Designing a nanobody against SecB

The target is SecB from Alphaproteobacteria, a chaperone involved in protein export.

Target sequence: MSKGKKGKKTTDTVNQQSDAAQGGLFSSEAIAGDPASENATERRVISNIQYVKDLSFENPNSPISLRPSNEQPRIEVTVNINAQRLQGETFEVALQALVSAKFQEKTAFLVDLTYAGVFTLEQIPDEEREAILLVYCPTLLFPFVRRIISDTTRDGGFPPLMVDPIDFSNLYQSRKRQNRQEVA

Starting nanobody: QVQLVESGGGLVQAGGSLRLSCAASRRTSDFAAMAWFRQAPGKEREFVAKISRLSDSTTYGDSVKGRFTISRDNAEYLVYLQMDSLKPEDTAVYYCAATKWYRLNGGDDEYEYWGQGTQVTVSS

Here is the predicted structure of the unmutated complex.
Amino acid sequence: MSKGKKGKKTTDTVNQQSDAAQGGLFSSEAIAGDPASENATERRVISNIQYVKDLSFENPNSPISLRPSNEQPRIEVTVNINAQRLQGETFEVALQALVSAKFQEKTAFLVDLTYAGVFTLEQIPDEEREAILLVYCPTLLFPFVRRIISDTTRDGGFPPLMVDPIDFSNLYQSRKRQNRQEVA
Amino acid sequence: QVQLVESGGGLVQAGGSLRLSCAASRRTSDFAAMAWFRQAPGKEREFVAKISRLSDSTTYGDSVKGRFTISRDNAEYLVYLQMDSLKPEDTAVYYCAATKWYRLNGGDDEYEYWGQGTQVTVSS
């Protein structure tokens, strides 16, 4: 399966061990032991390239917005995902983060970041594809989104904003549960 | 550029049926969700139905649940709204809408693409 790999059979409960954030998912759904058929490492998500698709930062009330203040700004973060097939089992997954910071009713800053990666899914069953694209891939992208927002807000003259951690698995399951209830 | 075009509107008697279509300039599988909205004269736009690529699920507004069915074409360019047991209260302009984004937090879906609308009139 993996070309150029040596000793794929030496240690393998690998279908149940993964160095990815979703290791439990792969190990619980992975197949024990099979080479075309028996290789625990046959399921793979390859991260080919990552990039900023779009970044907008606005500081519309500068320099007034940058004056020292005892007042904490109100921060709102909205997260959106787009997954689009490029060819075969290769997809672009884009993570959009919309950040609004306001002092009472006046805007301090706005960030609109779309950060994307191109991923190839190998040996991923059709029924698992959605979770890989909407949970696993965004989980891989999010640390870079957080860093870019922190750097951008700092360069804007504000204290660096660290967006809180996001549990994409929890959000996905909650949204999926809500949709199923509406259909029923 | 995404274009959505509705068709299938018209005049129908109460209790009748009508099927609306929304033709998209891109495959419907390229959207995270597609929806139907309606607006009667003097009223605010009302959610009617949504079909989501996530779990391939459907959602309906309370006023149409059990009477309307949203579906999409296997060719992936069309979304339908089958309207059965029509009432005069269903008279409105019906709009097709679409979004590329799966919104995981922050509330209801927002749609960035809209059609021009098709008139449905239900006579008593």
């Amino acid at each position: 399966m993996s070309k150029g790999k040596k000793g794929k059979k030496t240690t393998d409960t690998v279908n149940q061990q993964s160095d990815a954030a979703q290791g439990g998912l792969f190990s619980s759904e992975a197949i024990a032991g099979d080479p075309a058929s028996e290789n625990a490492t046959e399921r793979r998500v390859i991260s080919n390239i990552q990039y900023v698709k779009d970044l907008s930062f606005e500081n519309p009330n500068s320099p007034i917005s940058l004056r020292p203040s005892n007042e904490q700004p109100r921060i709102e973060v909205t997260v959106n995902i787009n997954a689009q097939r490029l060819q075969g089992e290769t997809f672009e997954v884009a993570l959009q983060a919309l950040v609004s910071a306001k002092f009472q009713e006046k805007t301090a800053f706005l960030v609109d970041l779309t950060y994307a990666g191109v991923f190839t899914l190998e040996q991923i069953p059709d029924e698992e594809r959605e979770a890989i694209l909407l949970v696993y891939c965004p989980t891989l992208l999010f640390p870079f989104v957080r860093r870019i927002i922190s750097d951008t807000t700092r360069d804007g003259g504000f204290p660096p904003l660290m967006v809180d951690p996001i549990d994409f698995s929890n959000l996905y399951q909650s949204r999926k549960r809500q949709n199923r209830q509406e259909v029923a | 550029q995404v274009q959505l075009v509705e068709s299938g509107g018209g005049l129908v008697q109460a209790g009748g049926s009508l099927r609306l279509s929304c033709a998209a300039s891109r495959r419907t599988s390229d959207f995270a969700a597609m929806a139907w909205f309606r607006q009667a004269p003097g009223k605010e736009r009302e959610f009617v139905a949504k079909i989501s690529r996530l779990s391939d699920s459907t959602t309906y507004g309370d006023s149409v649940k059990g009477r309307f069915t949203i579906s999409r074409d296997n060719a992936e360019y069309l979304v339908y709204l089958q309207m059965d047991s029509l009432k005069p209260e269903d008279t409105a302009v019906y709009y097709c809408a679409a979004t590329k984004w799966y919104r995981l937090n922050g509330g209801d879906d927002e749609y960035e693409y809209w059609g021009q609308g098709t008139q449905v009139t239900v006579s008593s």

The site includes a strand running from Val77 to Gln84 and helices bearing Glu130, Leu133, Leu134, Phe168, Leu171 and Arg175. Numbering is sequential along each chain, without antibody conventions. Every structure and binding effect here is computed, not measured.

Each mutant is built on the baseline, the best design so far, and compared with it. Swapped residues belong to the binder, and their contact partners to the target.

Problem. CDR1 Asp30, grazing Asn82, goes to Asn. CDR3 Tyr102, which pairs backbones with Ile81 and touches Leu134, goes to Phe. What happens?

Solution. The mutant is predicted to bind better and becomes the baseline. Asn30 hydrogen-bonds through its backbone to Asn82 and meets Gln84, while Phe102 adds Tyr172 and Arg175. Removing a charge or a partly buried hydroxyl could explain the gain.

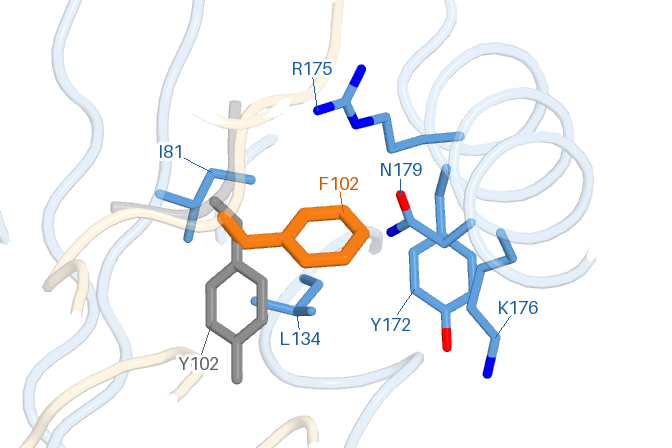
Tyr102 to Phe near Ile81, Leu134, Tyr172 and Arg175, with the old side chain gray, the new orange and the target blue. In every panel, a dashed line is a polar contact in that particular model; some don't hold up in repeat predictions, and the text doesn't count them.

Problem. CDR1 Ala32 has no steady contact. What does swapping it to Ser do?

Solution. This is predicted to strengthen binding, so Ser32 stays. It only brushes Asn82, too little to explain the gain.

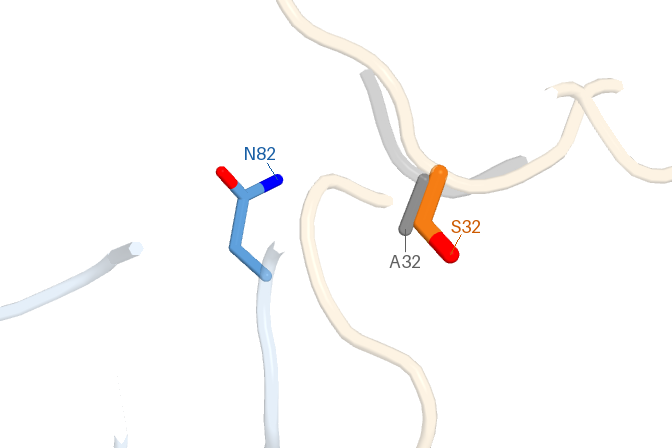
Ala32 to Ser near Asn82.

Problem. CDR1 Ser29, without steady contacts, goes to Leu. CDR3 Leu104, which pairs backbones with Val79 and nestles against Val79, Ile81, Phe168, Leu171 and Tyr172, goes to Val. How does the mutant fare?

Solution. It is predicted to bind worse. Leu29 finds no partner and the shorter Val104 loses Tyr172. Reduced hydrophobic contact may matter, but either swap could be responsible.

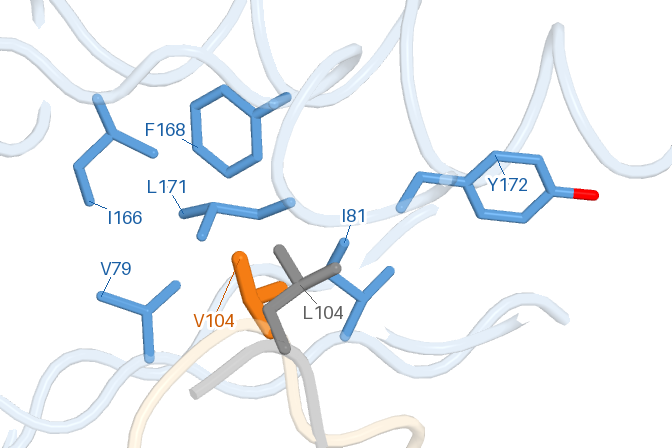
Leu104 to Val near Val79, Ile81, Phe168, Leu171 and Tyr172.

Problem. In CDR3, Arg103 and Gly107 both hydrogen-bond to Arg175 through their backbones. What follows from Arg103 to Gln with Gly107 to Glu?

Solution. The pair is predicted to impair binding. Gln103 keeps its bond and touches Asn80, but Glu107 makes no steady contact. An acid placed near an arginine need not form a salt bridge.

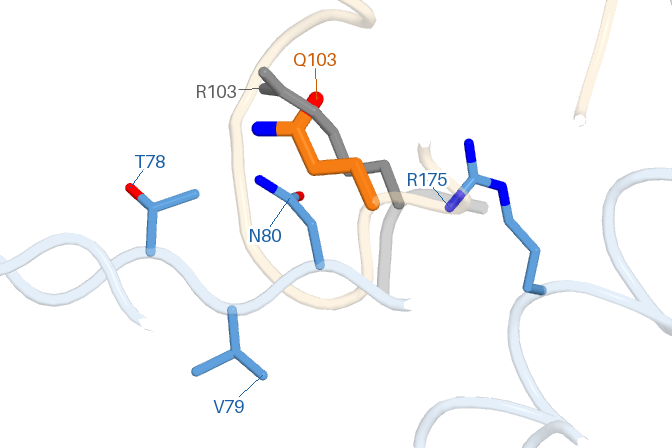
Arg103 to Gln near Asn80 and Arg175.

Problem. CDR3 Trp101 lies against Asn80, Ile81, Asn82 and Gln96. What if it becomes Asn?

Solution. The swap is predicted to weaken binding greatly, and no reliable binding arrangement emerges. The broad indole probably covers strand surface that a small amide cannot.

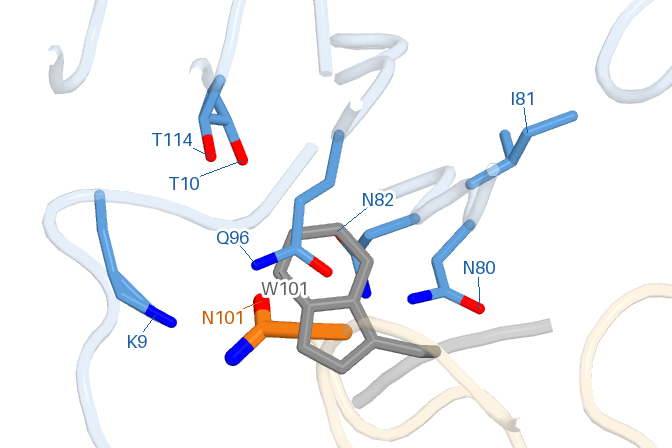
Trp101 to Asn, overlaid on the baseline pose, near Asn80, Ile81, Asn82 and Gln96.

Problem. In CDR2, Ser52, grazing Glu130, goes to Asn, and Arg53, without steady contacts, to Leu. Leu104, in the hydrophobic patch around Phe168, goes to Val, and Gly107, bonded to Arg175, to Pro. What results?

Solution. The set is predicted to improve binding, and all four swaps enter the baseline. The pose shifts and Asn52 hydrogen-bonds to Glu130. Val104 gives up Leu171 and Tyr172 but gains a backbone bond to Arg175, which also forms a salt bridge with binder Asp108. Leu53 and Pro107 make no steady contact. The new polar links may outweigh the lost packing, though this mutant cannot apportion credit.

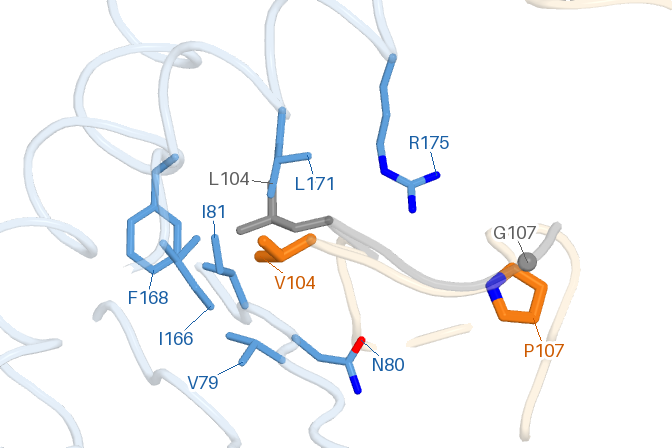
Leu104 to Val and Gly107 to Pro near Val79, Ile81, Phe168 and Arg175.

Problem. Thr58, grazing Val183, goes to Val, and Val104, on Val79, Ile81 and Phe168, to Tyr. Arg103 to Gln and Asp108 to Glu change partners of Arg175. What is the effect?

Solution. The mutant is predicted to bind far worse. Tyr104 reaches more residues but loses backbone pairing with Val79, and binder Asn105 lets go of Val77. Glu108 bridges to Lys5 instead of Arg175. The bulky ring may pry the loop off the strand.

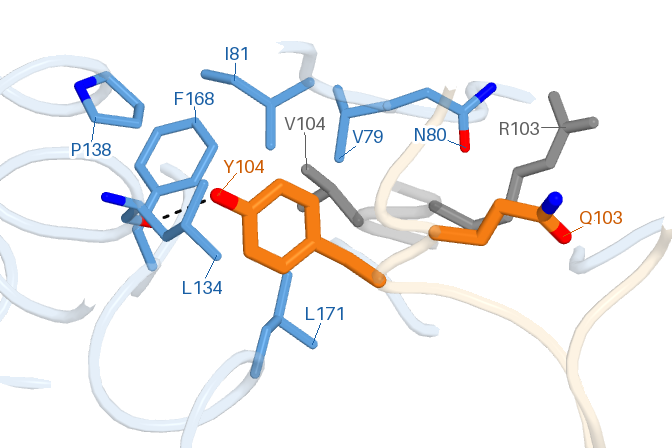
Val104 to Tyr and Arg103 to Gln near Val79, Ile81, Leu134 and Phe168.

Problem. Asn30, on Asn82 and Gln84, goes to Glu, and CDR2 Leu54, against Glu130, Leu133 and Leu134, to Phe. Arg103 and Gly106, both backbone-bonded to Arg175, go to Tyr and Trp. How do these combine?

Solution. They are predicted to impair binding severely, leaving no dependable pose. Crowding by the new rings is plausible, but the cause is unresolved.

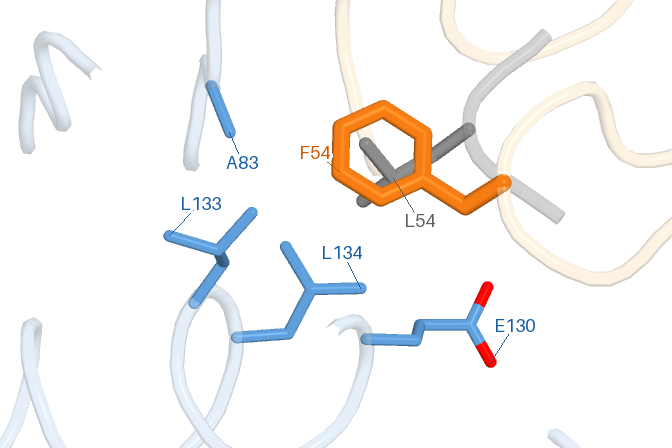
Leu54 to Phe near Glu130, Leu133 and Leu134.

Problem. Asn30, bonded to Asn82, goes to His, and Gly106, bonded to Arg175, to Asp. What happens?

Solution. This mutant is predicted to bind worse. His30 keeps Gln84 but loses the Asn82 bond. Asp106 keeps its backbone bond, yet the pose shifts and binder Asp108 loses its salt bridge. Either loss could contribute.

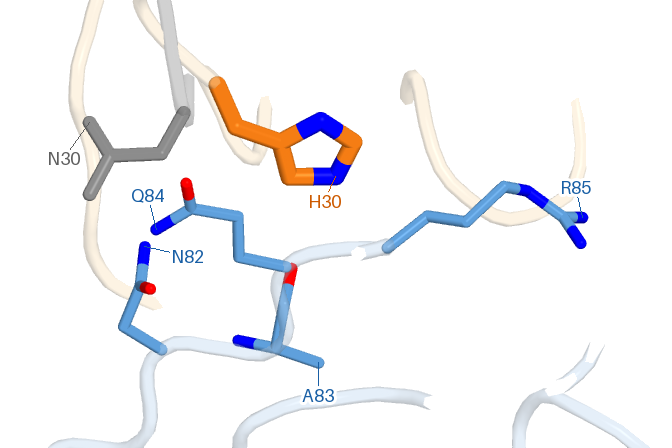
Asn30 to His near Asn82 and Gln84.

Problem. Thr58, grazing Val183, goes to Leu. CDR3 Asn105, which hydrogen-bonds to the backbone of Val77 and Val79, goes to Tyr. How does binding respond?

Solution. The swaps are predicted to weaken it. Leu58 still only skims Val183, while Tyr105 rests on Val79 and Ile166 without the hydrogen bonds. An amide probably suits the strand's exposed backbone better than a ring does.

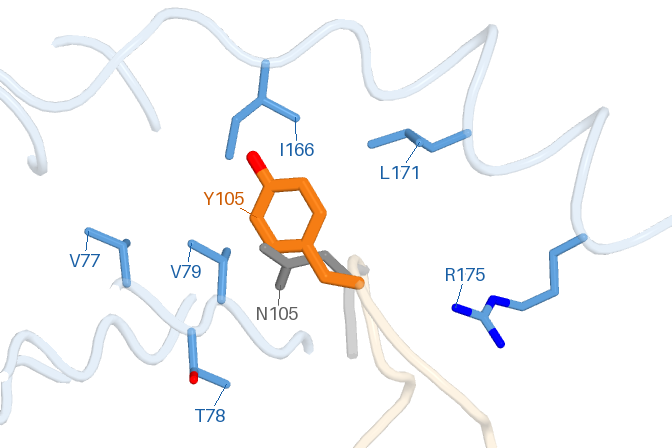
Asn105 to Tyr near Val77, Val79 and Ile166.

Problem. Ser55, grazing Glu130, goes to Gly, and Thr59, without steady contacts, to His. Along the target strand, Val104 goes to Leu and Asn105 to Tyr. What results?

Solution. The mutant is predicted to bind much worse. His59 reaches Asn179 and Val183, and Leu104 regains Leu171. These gains apparently cannot offset losing the Asn105 strand bonds, the Asn52 bond to Glu130 and the Asp108 salt bridge.

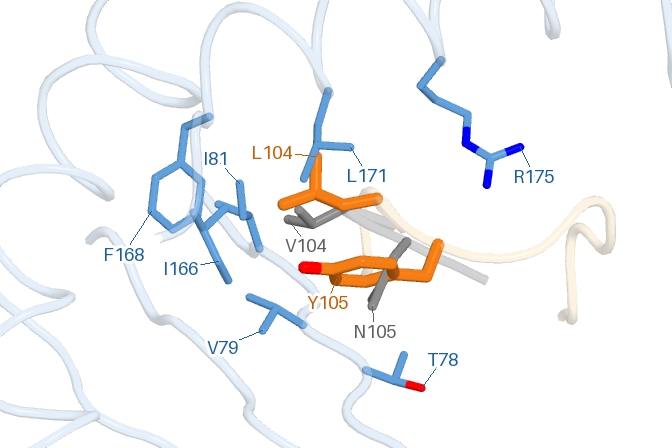
Val104 to Leu and Asn105 to Tyr near Val79, Phe168 and Leu171.

Problem. Thr59, without steady contacts, goes to Tyr, and Phe102, on Ile81 and Leu134, to Gln. Gly106 and Asp108, both engaging Arg175, go to Arg and Ser. What follows?

Solution. Together they are predicted to weaken binding sharply. Tyr59 meets Asn179 and Val183, and Gln102 trades Leu134 for a hydrogen bond to Arg175. Ser108 cannot form the salt bridge, and Arg106 brings like charge toward Arg175. Lost hydrophobic contact and poorer charge matching may both count.

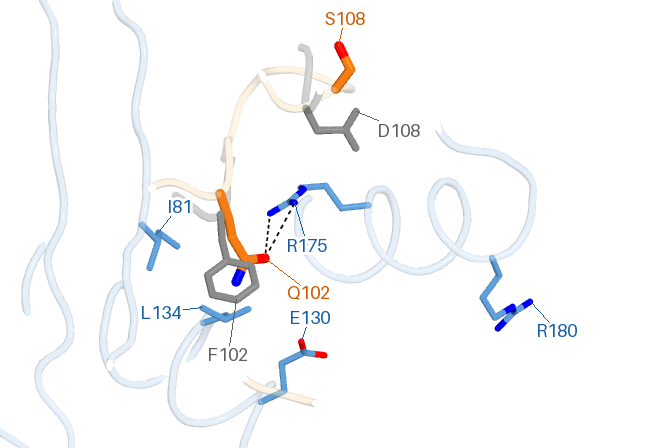
Phe102 to Gln and Asp108 to Ser near Ile81, Leu134 and Arg175.

Problem. Asn30, bonded to Asn82, goes to Pro, and Ser57, without steady contacts, to Asp. Asn105, bonded to the strand, goes to Tyr, and Gly106, bonded to Arg175, to Phe. What is the outcome?

Solution. The mutant is predicted to bind far worse, with no trustworthy placement. Proline lacks a backbone NH and neighboring rings may crowd CDR3, but no swap can be singled out.

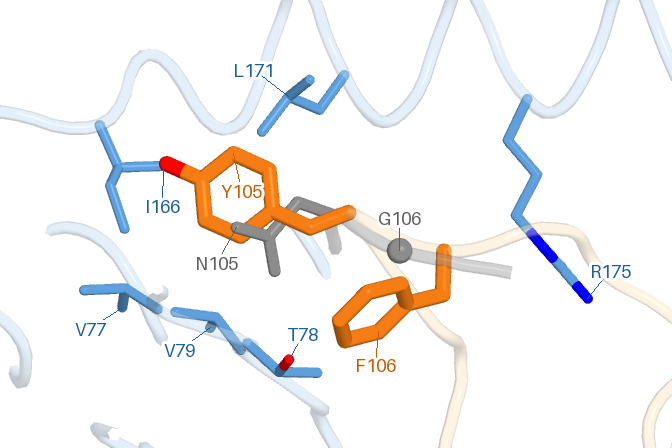
Asn105 to Tyr and Gly106 to Phe near Val77, Val79 and Arg175.

Problem. Leu54 sits against Glu130, Leu133 and Leu134. What does Leu54 to Asp do?

Solution. This swap alone is predicted to impair binding greatly. Asp54 leaves those residues and merely brushes Ala83, while binder Asn52 loses Glu130. A carboxylate likely fits poorly beside leucines and another acid.

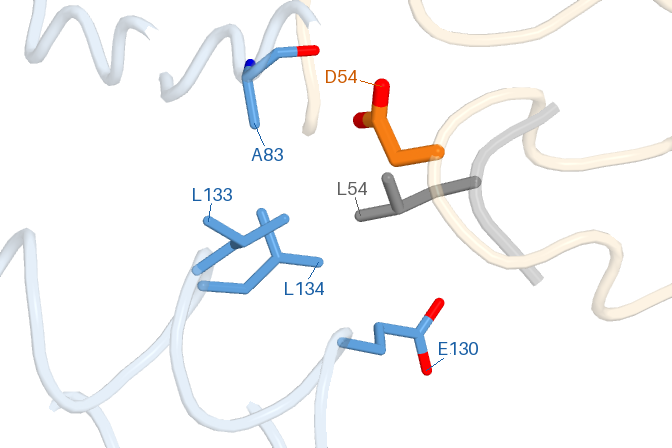
Leu54 to Asp near Ala83, Glu130, Leu133 and Leu134.

Problem. Leu54 and Phe102, both touching Leu134, go to Ile and Val. Val104, on Val79, Ile81 and Phe168, goes to Leu, and Glu112, without steady contacts, to Asp. How does the mutant fare?

Solution. It is predicted to bind much worse. The pose shifts, Ile54 trades Leu133 for Ala83, and Leu104 gains Leu171 but loses its Arg175 bond. Val102 keeps its partners. These modest changes do not fully explain the drop, so side-chain shape may matter.

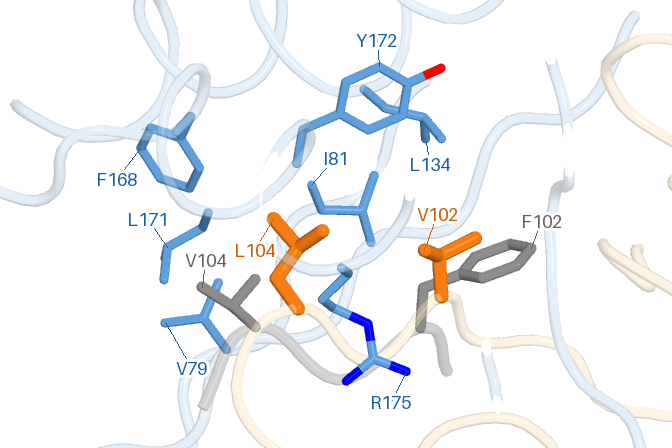
Val104 to Leu and Phe102 to Val near Ile81, Leu134 and Phe168.

Problem. Asn52 hydrogen-bonds to Glu130. What if it returns to Ser?

Solution. The reversal is predicted to weaken binding greatly. Ser52 also bonds to Glu130, but Leu54 loses Leu133, and Val104 and Asp108 lose Arg175. The longer amide may set a spacing that supports the wider interface.

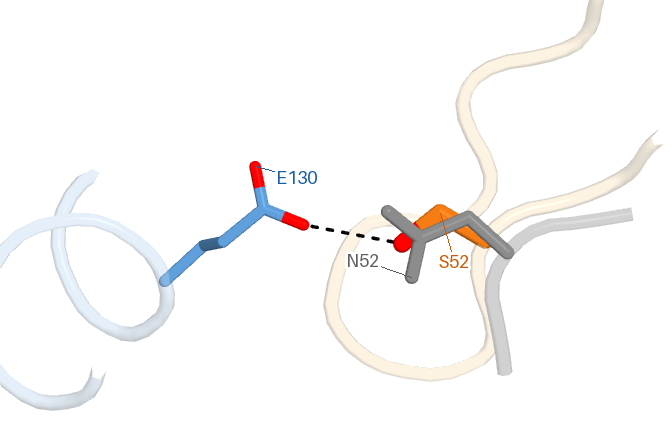
Asn52 to Ser near Glu130.

Problem. Asn30, bonded to Asn82, goes to Thr, and Asn105, bonded to Val77 and Val79, to Leu. Arg103 and Asp108, partners of Arg175, go to Leu and Tyr. What happens?

Solution. The swaps are predicted to impair binding severely. Thr30 loses its bond, and Tyr108 touches Val183 in place of the salt bridge. Leu103 keeps Arg175 and Leu105 pairs backbones with Val79, but the Val77 bond disappears. Added nonpolar contact seems a poor substitute for these polar links.

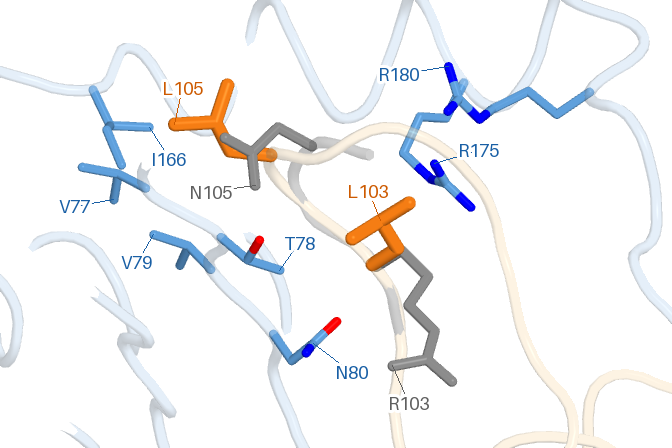
Asn105 to Leu and Arg103 to Leu near Val77, Val79 and Arg175.

The best design carries Asn30, Ser32, Asn52, Leu53, Phe102, Val104 and Pro107. It has a confidently modelled interface and is predicted to bind far better than the start.

Final nanobody: QVQLVESGGGLVQAGGSLRLSCAASRRTSNFSAMAWFRQAPGKEREFVAKINLLSDSTTYGDSVKGRFTISRDNAEYLVYLQMDSLKPEDTAVYYCAATKWFRVNGPDDEYEYWGQGTQVTVSS

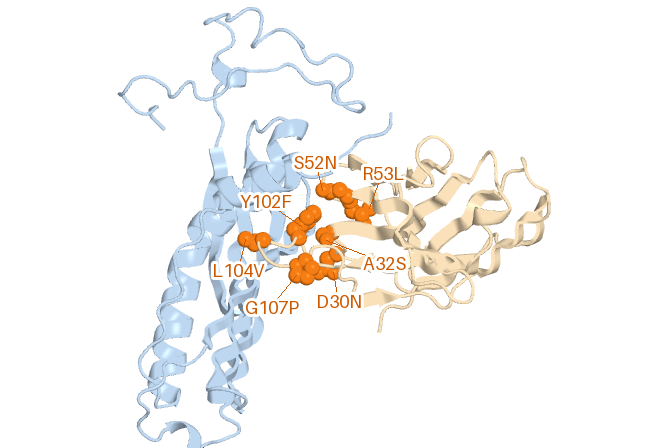
The final complex, with the target pale blue, the binder pale orange and changed side chains as orange spheres.

The predictions favor a CDR3 that follows the target strand, with Phe102 and Val104 pairing backbones with Ile81 and Val79, and the Asn105 amide bonding to Val77 and Val79. Single swaps support the large Trp101 ring over the strand, hydrophobic Leu54 against Leu133 and Leu134, Asn52 at Glu130, and the small, polar Ser32. Combined swaps suggest keeping Asn30 by Asn82, and Gly106 and acidic Asp108 by Arg175.

They disfavor a small polar residue at binder position 101, an acid at 54 and, in the present design, Ser at 52. Less certainly, they disfavor rings at 104 to 106 and extra packing bought at the cost of strand hydrogen bonds or the Arg175 salt bridge.